# Shaping an antibody against a Legionella esterase

The surface this antibody covers on a Legionella esterase brings together a loop near the start of the chain, neighbouring strands and the C-terminal tail. It mixes hydrophobic side chains with charges and backbone groups available for hydrogen bonding.

Target sequence: MNIKVPFIENSIFSTVIEVRIGDINYGNHLGHDSVVSFLHEARVRFLKKLGYSELDIEGYGILVTNLIINYLNEAFYFDKILIKIGLGEVKRTSINLIYNAMIRETDKEVANAITTITFYDFTEQKVTRVPKGFLTSVGL

Starting antibody variable domains: VH: EVQLVESGGGLVQPGGSLRLSCAASGFTVSDKFMSWVRQAPGKGLEWVATIKSEDDKKYYLDSVKGRFTISRDSSKNTLYLQMNSLRAEDTAVYYCAPGLASPSAYWGQGTLVTVSS VL: DIQMTQSPSSLSASVGDRVTITCKASQNIYNLFAWYQQKPGKAPKTLIYLATNLHTGVPSRFSGSGSGTDFTLTISSLQPEDFATYFCLQAFKYPYTFGQGTKVEIK

This is the structural model for those sequences.
Amino acid sequence: MNIKVPFIENSIFSTVIEVRIGDINYGNHLGHDSVVSFLHEARVRFLKKLGYSELDIEGYGILVTNLIINYLNEAFYFDKILIKIGLGEVKRTSINLIYNAMIRETDKEVANAITTITFYDFTEQKVTRVPKGFLTSVGL
Amino acid sequence: EVQLVESGGGLVQPGGSLRLSCAASGFTVSDKFMSWVRQAPGKGLEWVATIKSEDDKKYYLDSVKGRFTISRDSSKNTLYLQMNSLRAEDTAVYYCAPGLASPSAYWGQGTLVTVSS
Amino acid sequence: DIQMTQSPSSLSASVGDRVTITCKASQNIYNLFAWYQQKPGKAPKTLIYLATNLHTGVPSRFSGSGSGTDFTLTISSLQPEDFATYFCLQAFKYPYTFGQGTKVEIK
Repeated sequence: MNIKVPFIENSIFSTVIEVRIGDINYGNHLGHDSVVSFLHEARVRFLKKLGYSELDIEGYGILVTNLIINYLNEAFYFDKILIKIGLGEVKRTSINLIYNAMIRETDKEVANAITTITFYDFTEQKVTRVPKGFLTSVGL
Repeated sequence: EVQLVESGGGLVQPGGSLRLSCAASGFTVSDKFMSWVRQAPGKGLEWVATIKSEDDKKYYLDSVKGRFTISRDSSKNTLYLQMNSLRAEDTAVYYCAPGLASPSAYWGQGTLVTVSS
Repeated sequence: DIQMTQSPSSLSASVGDRVTITCKASQNIYNLFAWYQQKPGKAPKTLIYLATNLHTGVPSRFSGSGSGTDFTLTISSLQPEDFATYFCLQAFKYPYTFGQGTKVEIK
């Protein structure tokens, strides 16, 4: 199944993550698991920029309930990875975040991805609605 | 109660400048993506500019890039649109909005800008 | 740029009629979509956000449906205050774009 992830021209957030030696796998390139960790770091930075954390968005937290990722090109030590985040579908209790990760200096796309973040009430231990304040904070 | 009051419109000659203001109450302007939307007489709605909430990144309609500047003043809870090098096609009622597709999608009353010789 | 095409451009209807207005996006916009109502000389009023949700104070005779590229606004029983122009909007990517409008007139 071919999974299409749109390119984000005007993202709601972007950040640059530098490839460290610990991110390199035995094959001498950025590991596939390291790419996922970079997407997670980008999401945390995005939430922090909005005054949130993954444990506290308007009093609720999030769980990542799905990840779809396409690995497109290799990246190496010394590369700076520009990660752009955009919005996909917004449901009652979840939001799809769209990621484009590229080598900043060459614009070569390393990966693209979609995560589904599901809002969760840790006190009541149940899924909850996307907070209205979050929608406004992301440009909706 | 959310309220938005646009002001600063008026009659101006081509090549002139105007500064529009949008005074907000019931929410904090710096916490929102804030947008300007315009409507030429007898025409439809057209998005003009948006300023992001946290990093002040600004997005513009291509036809206004380089001429219009969106900004805000958190101490006055006010959104601005500085319009320079005005053209006849900029004639419109200008609205501000804190969101367009969310529960916060409220509109002000608008302020009329007329660009005419 | 994403083009939003409304149909019809205008329609005439009577009080009590069921009215349906459609809006088609030139590419997938998920549900990042809204409907607005505008009466002559007035500011737009938000009717529907995120394709299907009624905005505060909007009567239940209004409903929105659709996702992806095809969206529909339905007024189940038209009232005198519903004669207005209706606009759709995509909020998926900049530039945000509106449909051209649908004018609903009294028959």

Nothing here is measured in a lab: structures and outcomes alike are computed. Each step is compared with the parent, the best design so far. Numbering runs sequentially along each chain, and residues without a heavy-chain or light-chain label belong to the target.

## The CDR loops around the target's tail

What happens to binding if we go with heavy-chain p.Lys32Gln + p.Leu100Tyr and light-chain p.Lys93Arg?

Prediction: It weakens. Heavy-chain Leu100 in CDR-H3 makes a backbone-to-backbone hydrogen bond with target Leu140, heavy-chain Lys32 grazes Thr136, and light-chain Lys93 has no consistent contact. The variant has no reliable pose, so whether the bulkier tyrosine disturbs that bond is unknown.

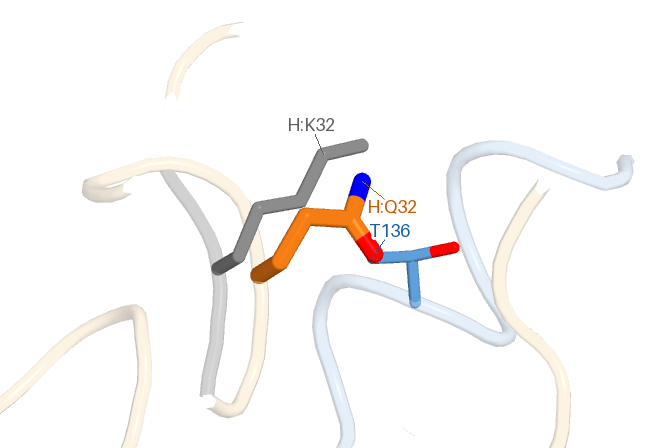
Heavy-chain p.Lys32Gln overlaid on the parent's pose near Thr136, with the old side chain gray, the new one orange and target residues blue. Here and below, any dashes link polar atoms that lie close in one sampled model; the text counts only contacts that most of the models share.

Does light-chain p.Phe92Leu + p.Tyr96Gln help or hurt?

Prediction: It hurts. These CDR-L3 rings touch the target only lightly, position 92 at Pro6, Leu87 and Ile98, and position 96 at Gly139. Without them the placement becomes uncertain, perhaps because they support the loop's shape.

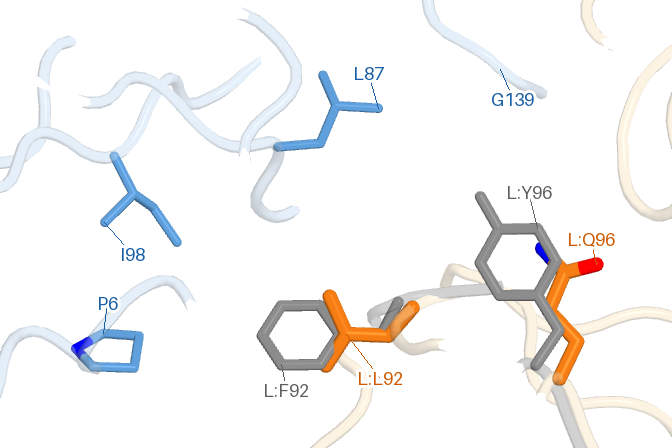
Light-chain p.Phe92Leu + p.Tyr96Gln with target Pro6, Leu87, Ile98 and Gly139.

Would heavy-chain p.Ser104Ala and light-chain p.Phe92Met tighten or loosen the grip on the target?

Prediction: Loosen it. Heavy-chain Ser104 rests against Thr136 and hydrogen-bonds to it. Alanine lacks the hydroxyl, while methionine replaces a rigid ring with a flexible chain. Either could explain why no convincing pose emerges.

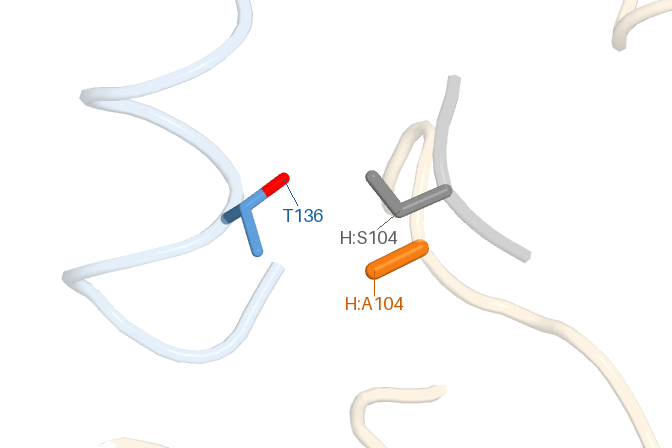
Heavy-chain p.Ser104Ala beside target Thr136.

What happens to binding with heavy-chain p.Lys32His + p.Phe33Trp and light-chain p.Tyr94Trp?

Prediction: It improves greatly. In CDR-H1, heavy-chain His32 lies against Thr136, which lysine only grazed. Heavy-chain Trp33 keeps phenylalanine's packing on Val138 and Gly139 and hydrogen-bonds to the Ser137 backbone, plausibly through the ring NH that phenylalanine lacks. Light-chain Trp94 keeps the Asn10 contact and adds a hydrogen bond from its own backbone.

The pose also shifts: light-chain Asn31 gains packing on Val90, light-chain Leu50 meets Leu140, and light-chain Ser67 in the framework hydrogen-bonds to Glu89. No single change can claim the credit, and all three pass into the new parent.

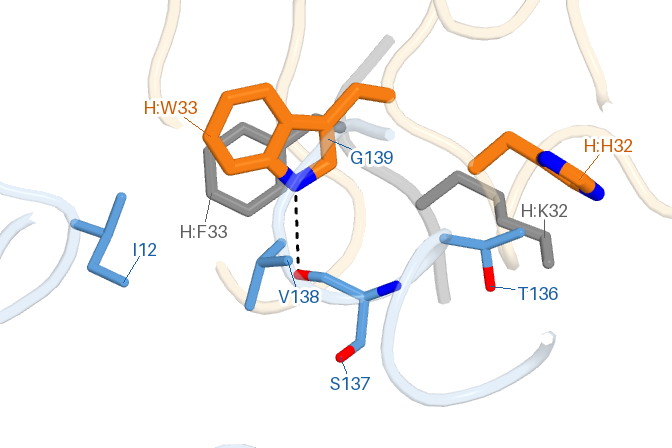
Heavy-chain p.Lys32His + p.Phe33Trp with target Ile12 and Thr136 through Gly139.

## CDR-L1, the target's strands and the interface rim

Does heavy-chain p.Asp31Val + p.Asp55Val with light-chain p.Asn31Phe help or hurt?

Prediction: It hurts badly, leaving no dependable pose. Light-chain Asn31 lies against Glu89 and Val90 and hydrogen-bonds to the Val90 backbone, which a phenylalanine side chain cannot do. The valines also remove negative charges at the fringe, near Thr136 and Lys49.

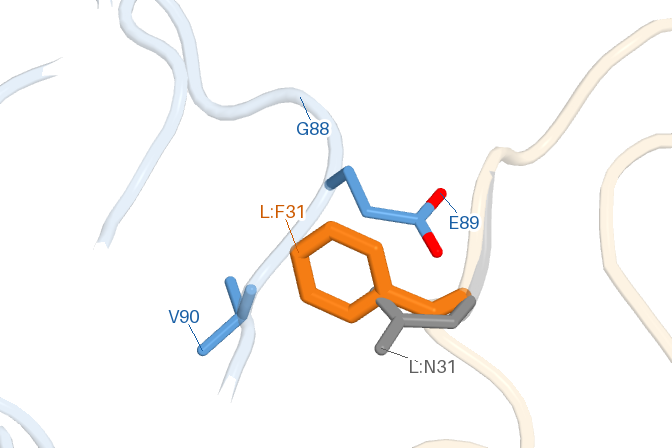
Light-chain p.Asn31Phe overlaid on the parent's pose beside target Gly88, Glu89 and Val90.

Would heavy-chain p.Asp55Gly + p.Ala101Gly and light-chain p.Leu32Ile tighten or loosen the grip?

Prediction: Loosen it. Light-chain Ile32 keeps leucine's contact with Leu140 but trades Leu87 for Val90, so branching may matter even between equally greasy side chains. Heavy-chain position 55 loses its faint touch on Lys49, while heavy-chain position 101 still skims Leu140. Elsewhere, heavy-chain Glu54 leaves target Leu50, and light-chain Leu50 leaves target Leu140.

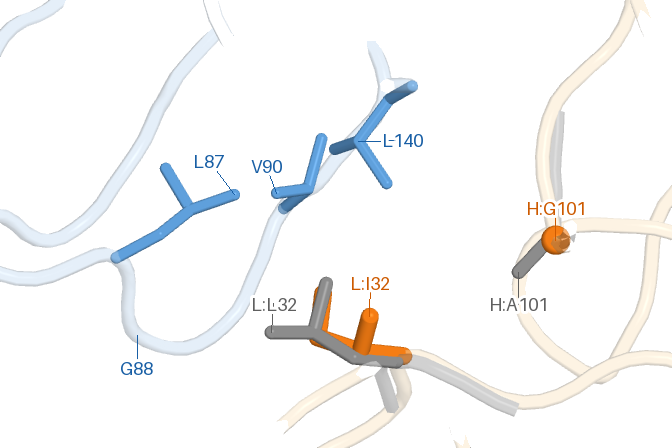
Light-chain p.Leu32Ile and heavy-chain p.Ala101Gly with target Leu87, Val90 and Leu140.

How does binding respond to heavy-chain p.Ser102Ile + p.Ser104Gly and light-chain p.Phe92Leu?

Prediction: It gets much weaker, and the placement is unclear. Heavy-chain Ser102 nestles against Leu140 and hydrogen-bonds to its backbone, a role isoleucine's hydrocarbon side chain cannot fill. The other two positions make only marginal contacts in this parent, though glycine could make CDR-H3 floppier.

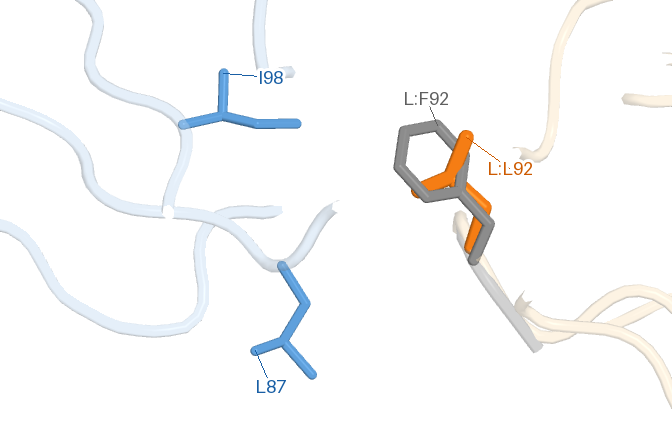
Light-chain p.Phe92Leu overlaid on the parent's pose near target Leu87 and Ile98.

Does heavy-chain p.Ser53Tyr with light-chain p.Asn31Glu help or hurt?

Prediction: It hurts considerably. Glutamate would bring a negative charge beside Glu89 and give up the amide that can donate a hydrogen bond to Val90. Tyrosine adds bulk where heavy-chain Ser53 just reaches Thr136 and Ser137. With no trustworthy pose, both explanations remain inferences.

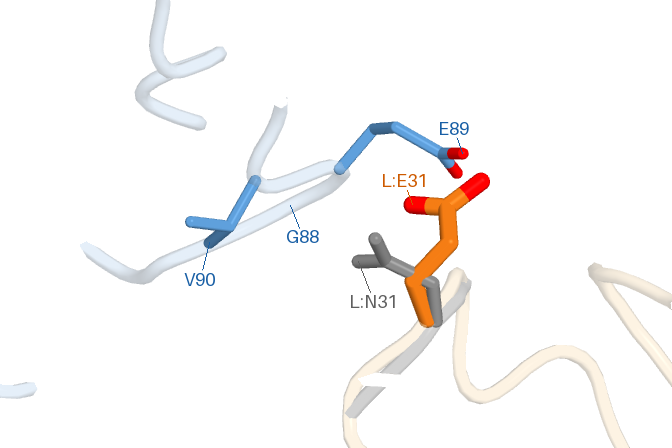
Light-chain p.Asn31Glu overlaid on the parent's pose beside target Glu89 and Val90.

Would heavy-chain p.Ser104Arg and light-chain p.Lys93Tyr tighten or loosen the grip?

Prediction: Loosen it. In this parent, light-chain Lys93 forms a salt bridge with Glu9. Uncharged tyrosine loses it and merely brushes Pro6, Phe7 and Asn10, while heavy-chain Arg104 finds no lasting partner. Light-chain Phe92 gains packing on Ile98, apparently too little to compensate.

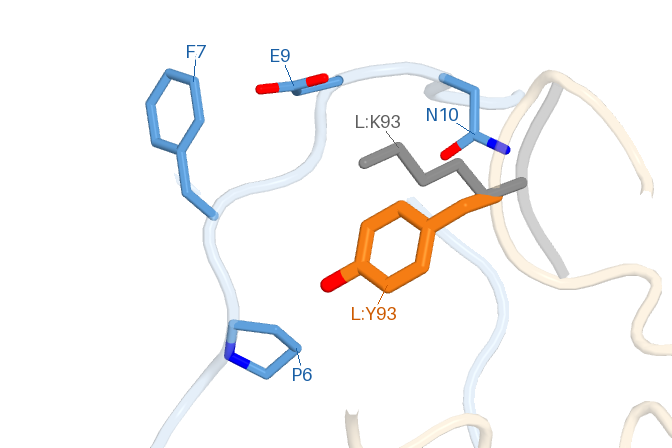
Light-chain p.Lys93Tyr with target Pro6, Phe7, Glu9 and Asn10.

What happens to binding if we choose heavy-chain p.Gly99Gln and light-chain p.Asn31Ala?

Prediction: It drops sharply, with no credible pose. Alanine removes the amide facing the Val90 backbone, suggesting that being small is not enough there. Glutamine may also crowd the spot where heavy-chain Gly99 skims target Gly139.

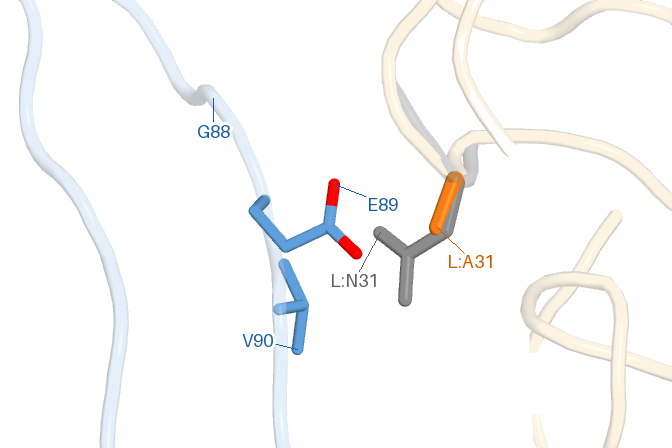
Light-chain p.Asn31Ala overlaid on the parent's pose beside target Glu89 and Val90.

Does light-chain p.Tyr30Gln + p.Leu32Phe help or hurt?

Prediction: It hurts a great deal. Light-chain Tyr30 spreads across Pro6, Gly88, Glu89 and Ile98, a surface glutamine probably cannot cover as well. Phenylalanine may fit poorly where leucine meets Leu87 and Leu140. The variant's pose is too uncertain to separate these effects.

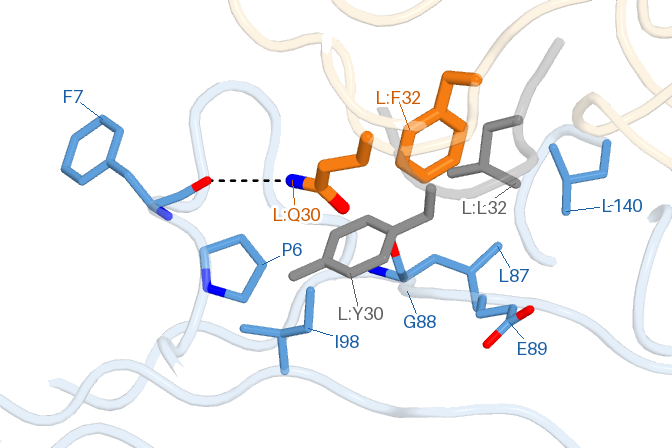
Light-chain p.Tyr30Gln + p.Leu32Phe with target Pro6, Leu87, Gly88, Glu89, Ile98 and Leu140.

Would heavy-chain p.Asp31Ser and light-chain p.Asn31Arg tighten or loosen the grip?

Prediction: Loosen it greatly, leaving no settled pose. Arginine might seem a natural partner for Glu89, but it may be too long to reproduce asparagine's close bond to Val90. Heavy-chain Asp31 only grazes Thr136, although its loss could contribute.

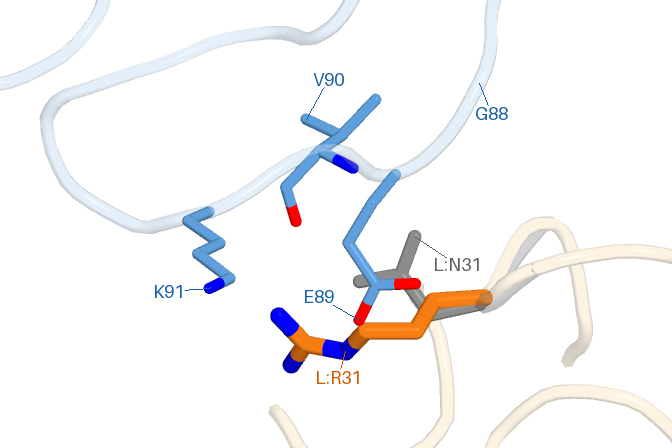
Light-chain p.Asn31Arg overlaid on the parent's pose near target Glu89, Val90 and Lys91.

What becomes of binding with heavy-chain p.Ser53Leu and light-chain p.Leu32Pro?

Prediction: It becomes far weaker, and the antibody cannot be placed reliably. Proline would shorten the reach toward Leu87 and Leu140 and constrain the CDR-L1 backbone. At heavy-chain position 53, leucine, like tyrosine earlier, may be too bulky beside Thr136 and Ser137.

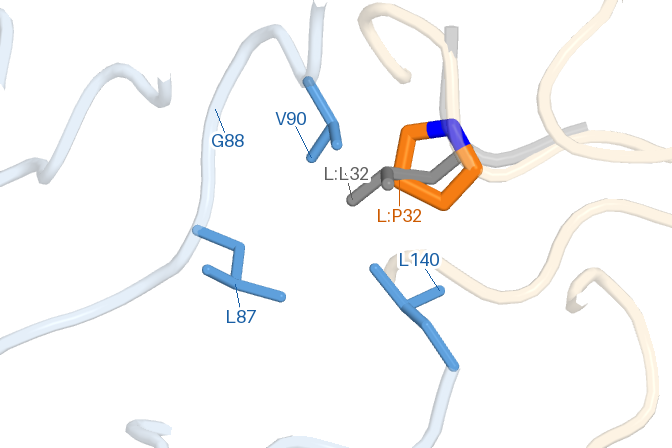
Light-chain p.Leu32Pro overlaid on the parent's pose near target Leu87, Val90 and Leu140.

## Heavy-chain position 33 and the surrounding loops

Does heavy-chain p.Trp33Thr with light-chain p.Asn31Gln help or hurt?

Prediction: It hurts. Threonine contacts Gly139 and bonds to its backbone but gives up tryptophan's hold on Ser137 and Val138. Glutamine, also an amide, preserves the Val90 hydrogen bond while losing the Glu89 contact.

The pose shifts, with heavy-chain Lys52 bonding to Asn10 and heavy-chain Glu54 leaving target Leu50 for Ile12 and the Phe13 backbone. Heavy-chain His32 slips off Thr136, and light-chain Leu50 off Leu140. The new bonds apparently do not repay the lost packing.

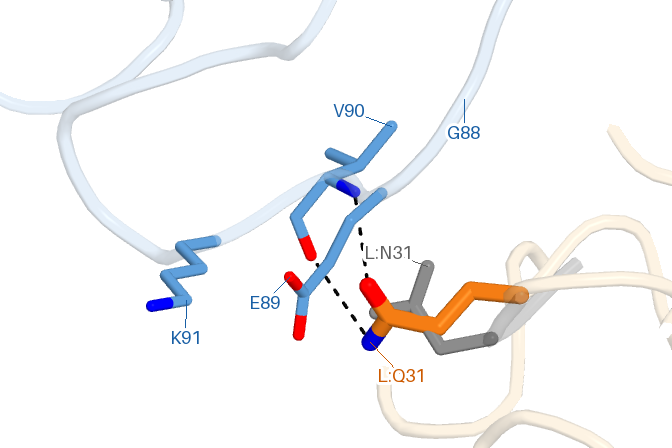
Light-chain p.Asn31Gln with target Gly88 through Lys91.

Would heavy-chain p.Trp33Val and light-chain p.Trp94Phe tighten or loosen the grip?

Prediction: Loosen it severely, with no clear pose. Valine offers neither tryptophan's broad face for Val138 and Gly139 nor a side-chain donor for Ser137. Phenylalanine puts a smaller ring beside Asn10, and this step alone cannot divide the blame.

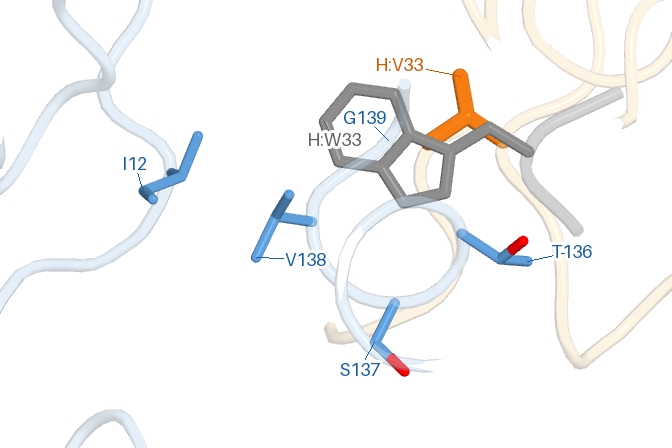
Heavy-chain p.Trp33Val with target Ile12 and Thr136 through Gly139.

What happens to binding if we go with heavy-chain p.Lys52Arg and light-chain p.Trp94Phe?

Prediction: It improves. In the parent, heavy-chain Lys52 in CDR-H2 hardly reaches Ser11 and Ile12. Arginine, longer and richer in donors, hydrogen-bonds to both backbones despite approaching the like charge of Lys49. Heavy-chain Asp55 also settles against Lys49.

Light-chain Phe94 loses the backbone hydrogen bond to Asn10 but keeps the packing. Its presence here suggests that valine was the main problem in the previous step. Both changes enter the new parent.

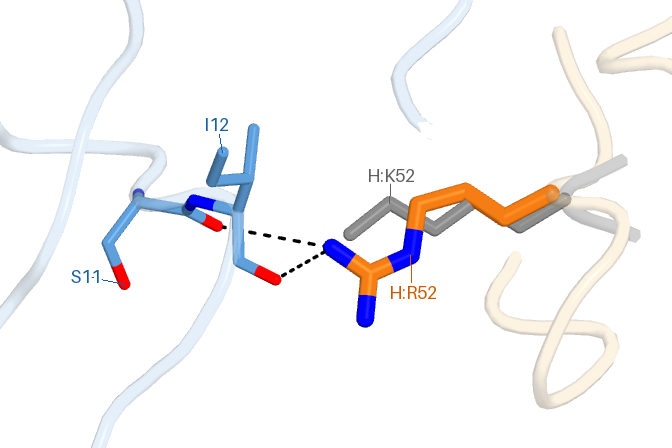
Heavy-chain p.Lys52Arg beside target Ser11 and Ile12.

Does heavy-chain p.Trp33His + p.Pro103Lys with light-chain p.Tyr30Asn help or hurt?

Prediction: It hurts badly, and no pose stands out. Histidine can donate a hydrogen bond but is smaller than heavy-chain Trp33, which now spans Ile12, Val138 and Gly139. Asparagine removes light-chain Tyr30's broad ring. Heavy-chain Pro103 has no consistent contact, so any cost there might come through loop shape.

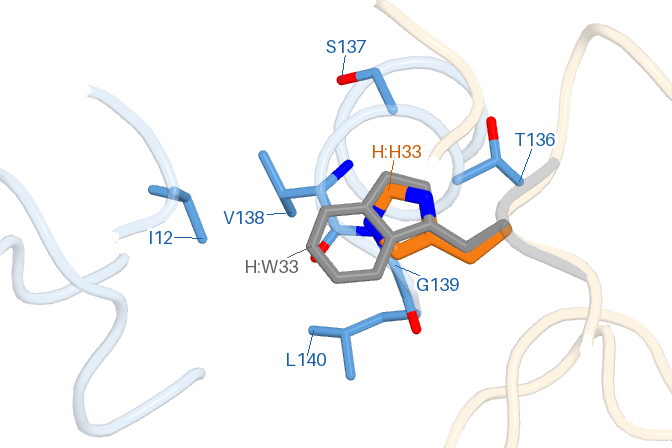
Heavy-chain p.Trp33His overlaid on the parent's pose near target Ile12, Ser137, Val138 and Gly139.

## The whole interface

The best design carries heavy-chain p.Lys32His + p.Phe33Trp + p.Lys52Arg and light-chain p.Tyr94Phe. It is predicted to bind far better than the start, with a confidently modelled interface.

Final sequence: VH: EVQLVESGGGLVQPGGSLRLSCAASGFTVSDHWMSWVRQAPGKGLEWVATIRSEDDKKYYLDSVKGRFTISRDSSKNTLYLQMNSLRAEDTAVYYCAPGLASPSAYWGQGTLVTVSS VL: DIQMTQSPSSLSASVGDRVTITCKASQNIYNLFAWYQQKPGKAPKTLIYLATNLHTGVPSRFSGSGSGTDFTLTISSLQPEDFATYFCLQAFKFPYTFGQGTKVEIK

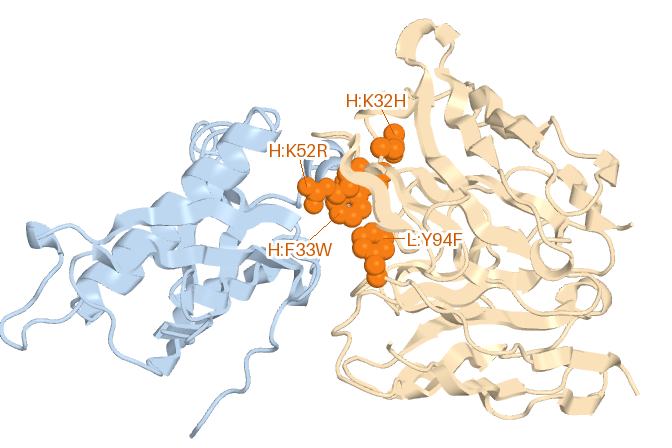
The final complex, with the target pale blue, the antibody pale orange and side chains that differ from the start as orange spheres.

What does this target want from a binder? The predictions favor hydrogen bonds to its backbone, surrounded by well-fitted packing. On the heavy chain, that means tryptophan at 33 for Ser137 through Gly139 and arginine at 52 for Ser11 and Ile12. Histidine at 32 meets Thr136, aspartate at 55 forms a salt bridge with Lys49, and serine at 102 sits against Leu140.

On the light chain, they favor a broad aromatic at 30, a short amide at 31 for the Val90 backbone, and leucine at 32 for Leu87 and Leu140. Rings at 92 and 94 cover Ile98 and Asn10, with a positive charge at 93 for Glu9.

The predictions argue against shrinking heavy-chain Trp33, enlarging heavy-chain Ser53, or replacing light-chain Tyr30, Asn31, Leu32 or Phe92. Because every step combines changes, these preferences are inferred from patterns rather than established for individual residues.